A histidine on a strand, with another histidine two positions along, marks the site on this target, a 4,5-dioxygenase from Gammaproteobacteria. The binder is a nanobody.

Target sequence: MTFPKNIHENYHAHIYFDQPSAGVAKQLRQQVIEQFSLPVGNFNEKLVGPHLMWSFSITFTSSDFEALIAWLENHRQSFSVLVHALTGDDLKDHTDFAYWLGTPVELNLSGL

Starting nanobody: QVQLQESGGGLVQPGGSLRLSCAASGFTLREYGMSWVRQAPGEGREWVSGILGYSSFTDYADSVKGRFTIARDNVKNTLYLLMDSLKSDDTAVYYCAKSPTYEYDPDLSYFDSWGQGTQVTVSS

Structure prediction before any mutation:
């Protein structure tokens, strides 16, 4: 798996969690809100889109990439994080332009 | 200023089809989760379908799965609901609703903007 590279302009990051880890994941989400002025998505205790675990998202650009990725590496603990581009090609964004912090999570690519 | 304007409603026989449109202005529709919500006579509002921003992922209430299709035209900044195999139970005012993020949620308190609605009536 390839560590995130800052070669696109727009990105989502998705932090994956489950029921046992939800409390810690909620604290992480709050820390992101406090540290960055970035759009943070719902705390999803349900499957959304291609994501096959519970998750929350962060929307960011190339200008925030280095700071956010470094911060996530230091604070995510054992949470897996998908970092993918937003290029308009949904399938490529979740395959060729998808990067991982921690253990990759399986994605449902059939709707892309 | 965010505005949503629905159209395309009307009277149709059971088994018929309609396409609803929701013209959006004041924001880029692709960047936000968008939903259709309906309100039948004497009922509360019911979430019908949603589409994620930045992707083509869609979701549907069980009552409409396989019959309704949500779609988005980013060039026209317009949301659609393609309704097939219409039933009398589908009679309602249909609203489009904008999320504050790229996501949607069946919880109606999530939406930050609503259209005025368009009436769909299914009767023989």
């Amino acid at each position: 798996m390839t560590f995130p590279k800052n070669i696109h302009e727009n990105y989502h990051a998705h932090i994956y969690f489950d029921q046992p880890s939800a409390g810690v994941a909620k604290q992480l989400r709050q820390q992101v809100i406090e540290q960055f002025s970035l759009p943070v998505g719902n705390f999803n205790e349900k499957l959304v889109g291609p994501h096959l675990m519970w998750s929350f998202s962060i929307t960011f650009t190339s200008s925030d990439f280095e700071a956010l990725i470094a911060w996530l590496e230091n604070h995510r603990q054992s949470f897996s994080v998908l970092v993918h581009a937003l290029t308009g090609d949904d399938l490529k964004d979740h395959t060729d332009f998808a990067y991982w912090l921690g253990t990759p999570v399986e994605l449902n690519l059939s709707g892309l | 200023q965010v505005q949503l304007q629905e159209s395309g409603g009307g009277l149709v026989q059971p088994g018929g089809s309609l396409r609803l449109s929701c013209a959006a202005s004041g924001f880029t529709l692709r960047e936000y989760g968008m939903s259709w919500v309906r309100q039948a006579p004497g009922e509360g509002r019911e979430w019908v379908s949603g589409i994620l921003g930045y992707s083509s992922f869609t979701d549907y209430a069980d009552s409409v799965k396989g019959r309704f299709t949500i779609a988005r035209d980013n060039v026209k900044n317009t949301l659609y609901l393609l309704m097939d195999s219409l039933k009398s139970d589908d009679t309602a005012v249909y609203y489009c609703a904008k999320s504050p993020t790229y996501e949607y949620d069946p919880d109606l308190s999530y939406f930050d903007s609503w259209g005025q609605g368009t009436q769909v009536t299914v009767s023989s």

All structures and changes in binding here are computed predictions, not experimental observations. Residues are numbered sequentially along each chain, not by an antibody scheme. Each variant mutates the template, meaning the best nanobody so far.

The first variant changes threonine 101 to valine and tyrosine 104 to asparagine, both in CDR3. The old residues only graze target Val40 and Asn42, respectively. Predicted affinity rises, and both mutations enter the template. Val101 now also brushes target Gly41, and Asn104 brushes target Asn42 and Lys46. Such light contacts do not explain the gain.

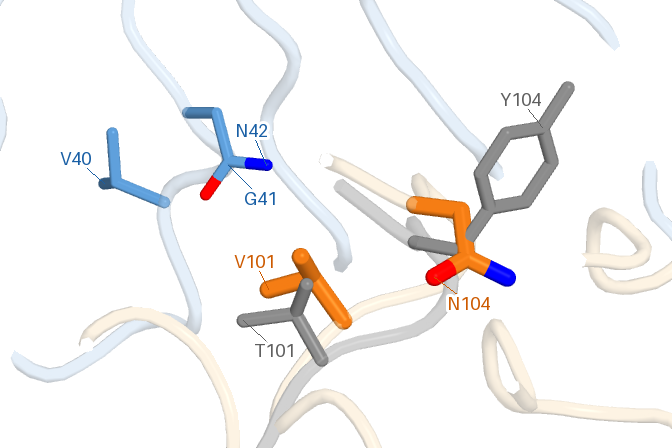
Threonine 101 to valine and tyrosine 104 to asparagine, with old side chains gray, new ones orange, and target Val40, Gly41 and Asn42 blue. Here and below, any dashes link polar atoms that lie close in one sampled model; the text goes by what most predictions agree on, which may be fewer bonds.

Next come glutamate 103 to threonine and tyrosine 110 to serine. Glu103 rests on target Gly41 and hydrogen bonds to target Asn44 and the backbone of Asn42, while Tyr110 lies against that same Asn42. Predicted affinity falls sharply. The nanobody has no reliable placement, perhaps because threonine is too short to make the glutamate's bonds.

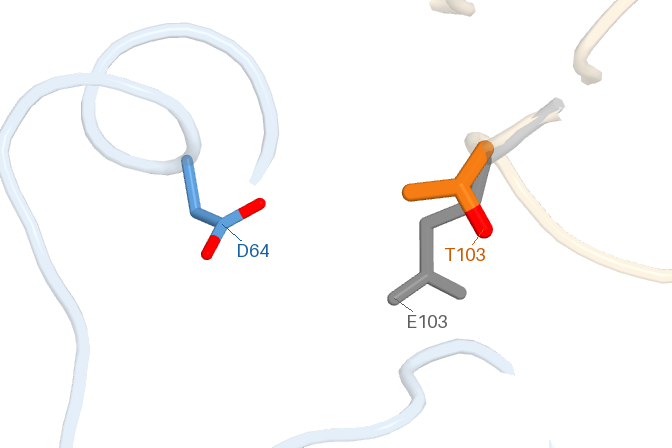
Glutamate 103 to threonine near target Asp64, with the old binder overlaid on the new pose.

Tyrosine 54 to aspartate is paired with tyrosine 110 to glycine. Tyr54, in CDR2, contacts target His12 and Leu86, and Tyr110 contacts target Asn42. This variant is expected to be a much weaker binder. Its position is uncertain. A short, charged group may be a poor substitute for a ring beside leucine, though neither mutation is isolated.

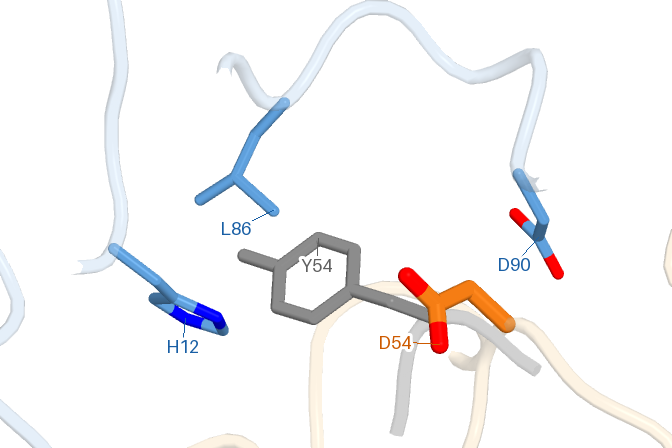
Tyrosine 54 to aspartate, with target His12, Leu86 and Asp90.

Tyrosine 54 to valine and glutamate 103 to leucine replace the ring on target His12 and Leu86 and the carboxylate bonded to target Asn42 and Asn44. The modelled interface deteriorates severely, leaving no dependable contacts to inspect. Valine has less reach and leucine's side chain cannot hydrogen bond, so either could be responsible.

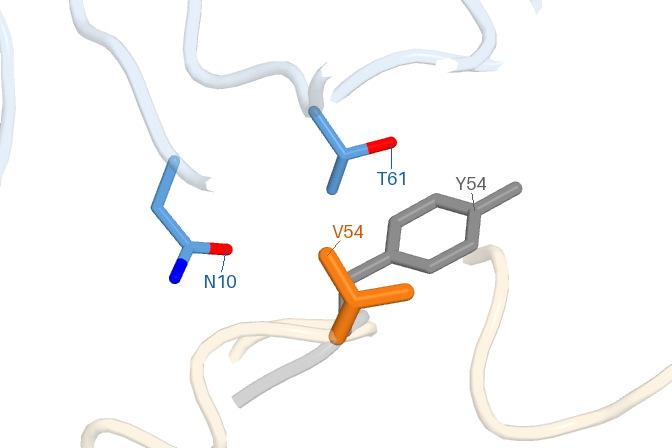
Tyrosine 54 to valine near target Asn10 and Thr61, with the old binder superimposed on the new pose.

Phenylalanine 57 to glutamine is tried alone. This CDR2 ring sits against target Gly49, Pro50, Gly111 and Leu112. The mutation is expected to reduce affinity greatly, and no convincing complex forms in the model. These target loops offer backbone and nonpolar surface, which probably suits a flat hydrophobic ring better than a flexible amide.

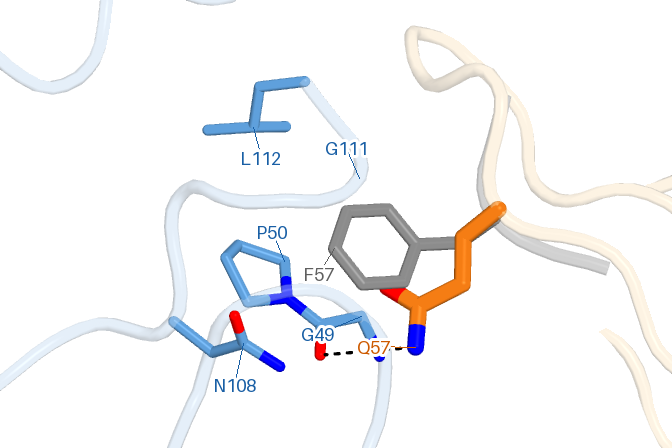
Phenylalanine 57 to glutamine, with target Gly49, Pro50, Asn108, Gly111 and Leu112.

Another variant combines phenylalanine 57 to histidine with glutamate 103 to leucine, altering the ring on those loops and the partner of target Asn42 and Asn44. Predicted affinity drops steeply. The binding mode is unresolved. Histidine may be too polar, but the loss of the glutamate could suffice.

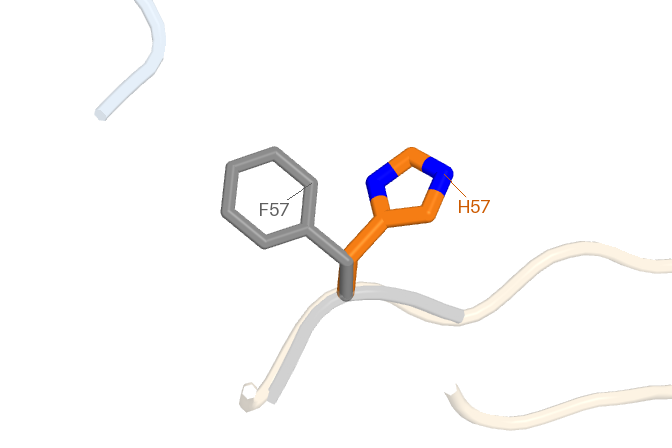
Phenylalanine 57 to histidine, with the old binder overlaid on the new pose and no target residue close enough to draw.

Valine 101 to glutamine changes a residue that only skims target Val40 and Gly41. The modelled interface deteriorates badly, and the nanobody cannot be placed with confidence. The faint original contacts explain little, although a longer polar chain may fit poorly here.

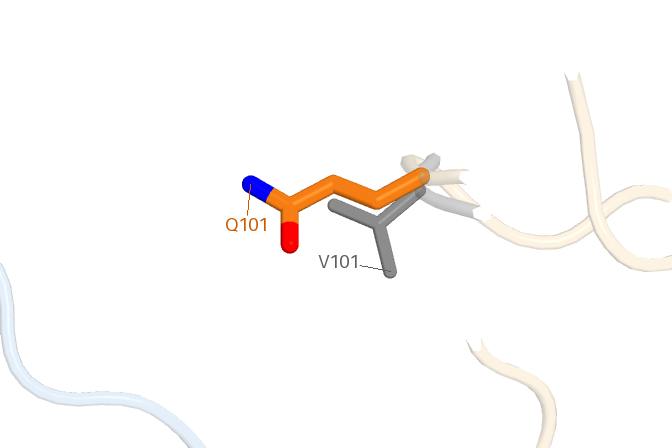
Valine 101 to glutamine, with the old binder laid over the new pose and no target residue within drawing range.

Leucine 52 to glycine accompanies valine 101 to asparagine. Leu52, in CDR2, leans on target Val48, and Val101 borders target Val40 and Gly41. The pair is expected to reduce affinity substantially. No trustworthy arrangement emerges, plausibly because glycine removes a hydrophobic contact while asparagine makes a nonpolar position polar.

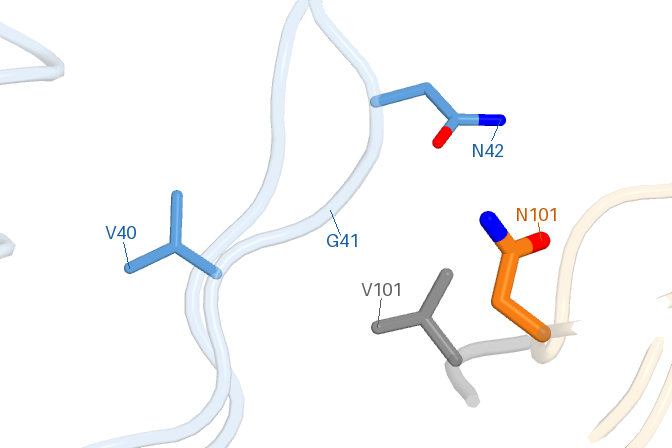
Valine 101 to asparagine, with target Val40, Gly41 and Asn42.

Phenylalanine 57 to asparagine and valine 101 to alanine alter the ring beside target Pro50 and Leu112 and the light contact with target Val40 and Gly41. Predicted affinity falls far below the template's, and the docking is uncertain. Losing the ring is a likely cause, as with glutamine, so alanine's own effect is unknown.

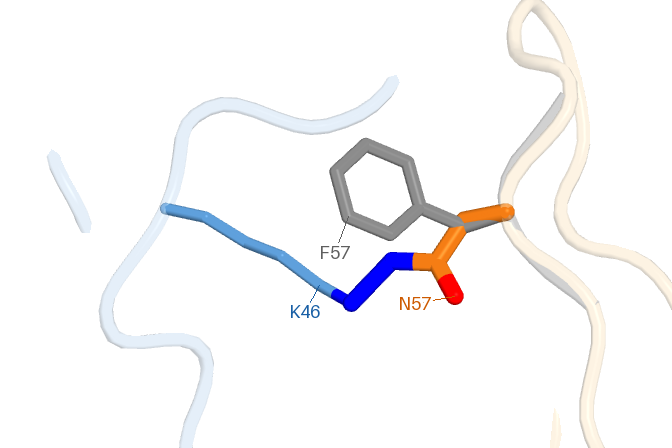
Phenylalanine 57 to asparagine near target Lys46, with the old binder overlaid on the new pose.

Tyrosine 110 to alanine removes the ring lying against target Asn42. This is expected to enhance affinity, and Ala110 joins the template. Alanine makes no lasting target contact, but Glu103 now nestles against target Asn42. Binder Ser56 loses a hydrogen bond to the target Gly111 backbone, and binder Asp105 loses its salt bridge to target Lys46. The smaller residue may give the glutamate room to settle. Since the tyrosine is dispensable, the earlier losses involving position 110 more likely stem from the accompanying mutations.

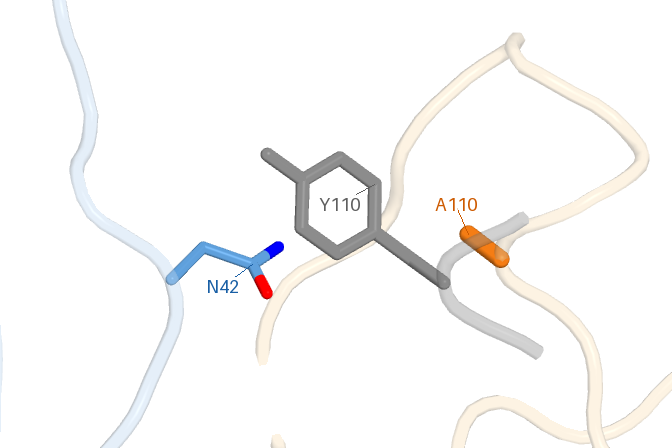
Tyrosine 110 to alanine, with target Asn42.

Glutamate 103 to alanine trims a side chain that now both packs against and hydrogen bonds to target Asn42 and Asn44. Predicted affinity plunges, and the model finds no reliable pose. This single mutation supports the inference that the glutamate anchors CDR3 to this polar loop.

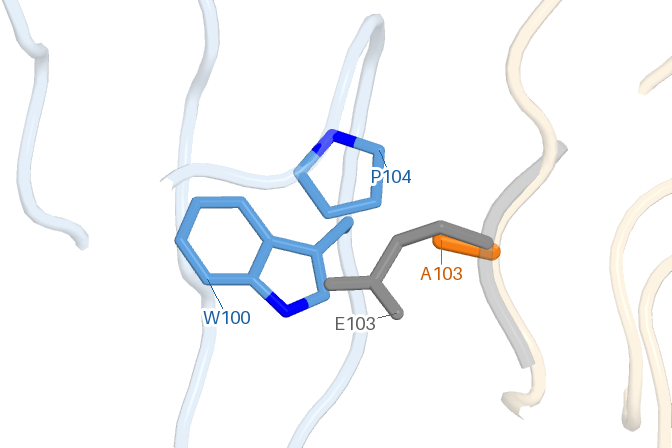
Glutamate 103 to alanine near target Trp100 and Pro104, with the old binder superimposed on the new pose.

Serine 55 to aspartate comes with valine 101 to tyrosine. In the template, Ser55 hydrogen bonds through its backbone to target Asp90, and Val101 rests on target Gly41. The result is expected to be a far weaker binder. Asp55 meets target His94, Tyr101 covers target Gly41 and Asn42, and binder Ser56 trades its backbone bond with target Gly111 for a bond to target Asp90. Glu103 loses its hold on target Asn42. The tyrosine may crowd the glutamate, and Asp90 may repel the new aspartate.

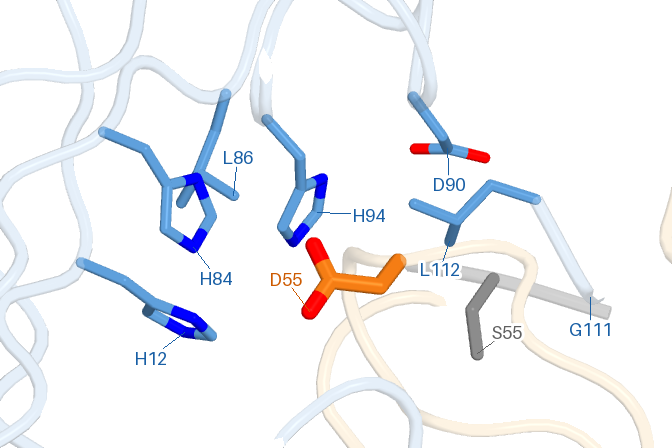
Serine 55 to aspartate, with target residues including Leu86, Asp90, His94 and Gly111.

Leucine 52 to aspartate is combined with alanine 110 to arginine. Leu52 contacts target Val48, whereas Ala110 has no stable partner. The modelled interface deteriorates markedly. Asp52 merely grazes target Gly49, and Ser55 loses its bond to target Asp90, although Arg110 hydrogen bonds to target Asn42 and binder Tyr102 reaches target Ser57. Lost hydrophobic packing or renewed bulk at position 110 may outweigh these additions.

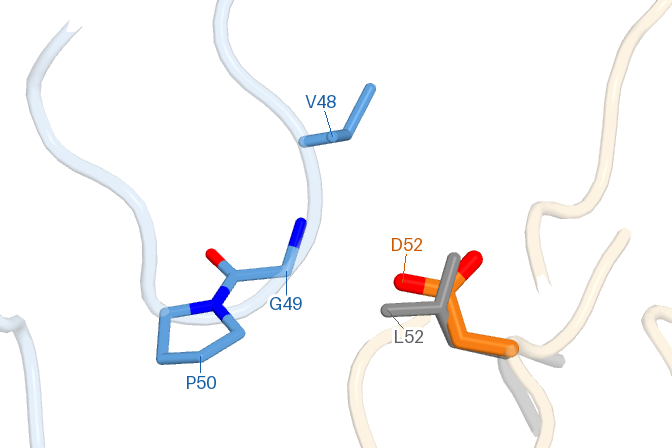
Leucine 52 to aspartate, with target Val48, Gly49 and Pro50.

Leucine 52 to aspartate recurs, now with proline 106 to serine. The leucine sits on target Val48, and the proline lightly touches target Lys46. Predicted affinity falls heavily. Ser106 keeps that light touch, but Asp52 has no persistent contact. CDR2 loses the backbone bonds from Ser55 to target Asp90 and from Ser56 to target Gly111, with Ser56 bonding to Asp90 instead. The mutation shared by these two variants suggests that a charge is unwelcome beside Val48.

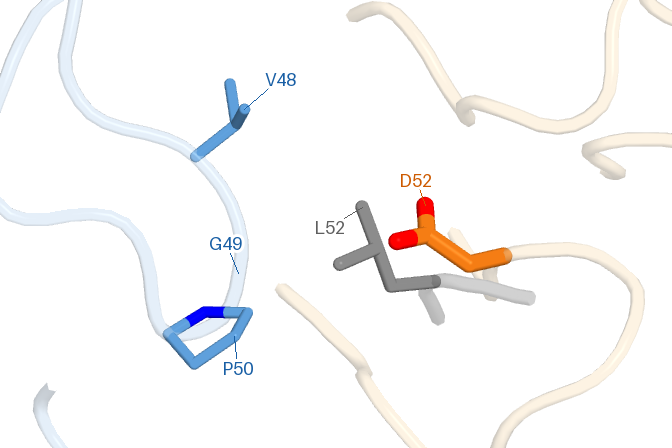
Leucine 52 to aspartate in this variant, beside target Val48, Gly49 and Pro50.

Leucine 52 to glycine and glutamate 103 to aspartate shorten the side chains facing target Val48 and target Asn42 and Asn44, respectively. Together they are expected to reduce affinity severely, and the nanobody's position becomes indeterminate. Aspartate keeps the charge but may lack the reach, though the missing leucine could equally be the cause.

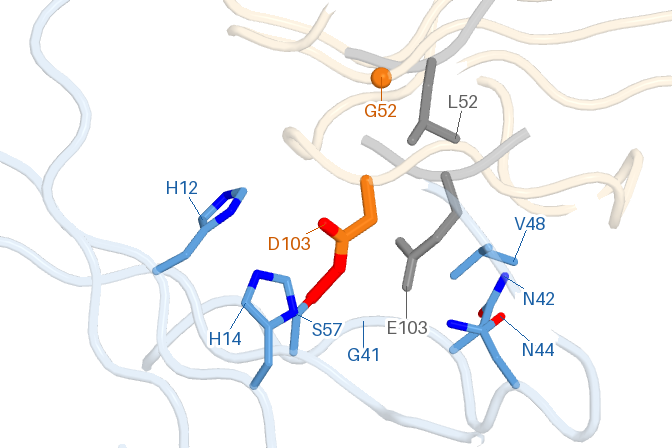
Glutamate 103 to aspartate and leucine 52 to glycine, with target residues including Gly41, Asn42, Asn44 and Val48.

Serine 56 to tryptophan is paired with tyrosine 102 to tryptophan. Ser56 bonds backbone to backbone with target Gly111, and Tyr102 lies against target His12, His14 and Val48. The modelled interface improves, and both mutations are kept. Trp56 preserves the backbone bond. Trp102 retains the tyrosine's contacts, extends to target His51 and hydrogen bonds to target Ser57. Its larger ring plausibly fills this histidine-lined spot better, but the two mutations' contributions cannot be separated.

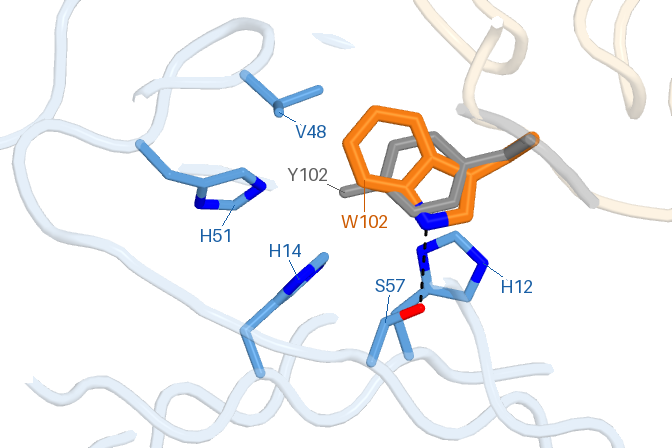
Tyrosine 102 to tryptophan, with target His12, His14, Val48, His51 and Ser57.

This variant is the best overall and is expected to be a much stronger binder than the starting nanobody, although its predicted interface is only moderately confident. It carries Trp56, Val101, Trp102, Asn104 and Ala110.

Final nanobody: QVQLQESGGGLVQPGGSLRLSCAASGFTLREYGMSWVRQAPGEGREWVSGILGYSWFTDYADSVKGRFTIARDNVKNTLYLLMDSLKSDDTAVYYCAKSPVWENDPDLSAFDSWGQGTQVTVSS

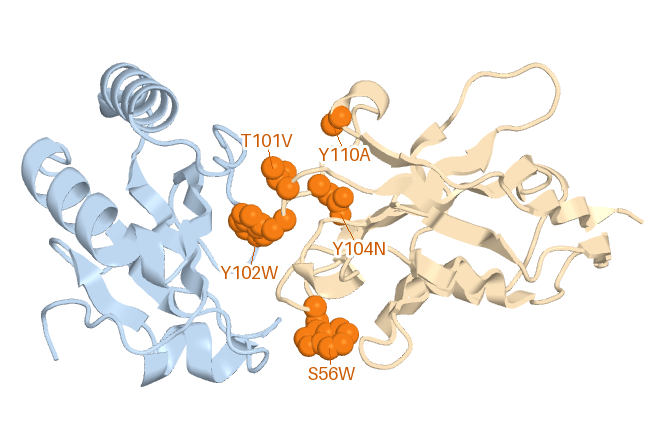
The whole final complex, with the target pale blue, the binder pale orange, and side chains that differ from the start as orange spheres.

For this target, the predictions favor a hydrophobic ring at binder position 57, against the target's Pro50 and Leu112 loops, and a glutamate at 103, bonded to target Asn44 and the Asn42 backbone. Single mutations support both. Paired mutations suggest a large aromatic at 102 among the target histidines, leucine at 52 on target Val48, and tyrosine at 54 on target His12 and Leu86. Around these, the backbones of binder residues 55 and 56 bond to target Asp90 and Gly111, and binder Arg30 forms a salt bridge with that aspartate.

The predictions also favor compact side chains near the target's Asn42 loop, with valine at 101 and alanine at 110. They disfavor polar replacements at 57, shorter or nonpolar residues at 103, long side chains at 101 and, less certainly, aspartate at 52, 54 or 55. New contacts bring no predicted benefit in the variants that also dislodge Glu103 or remove Leu52.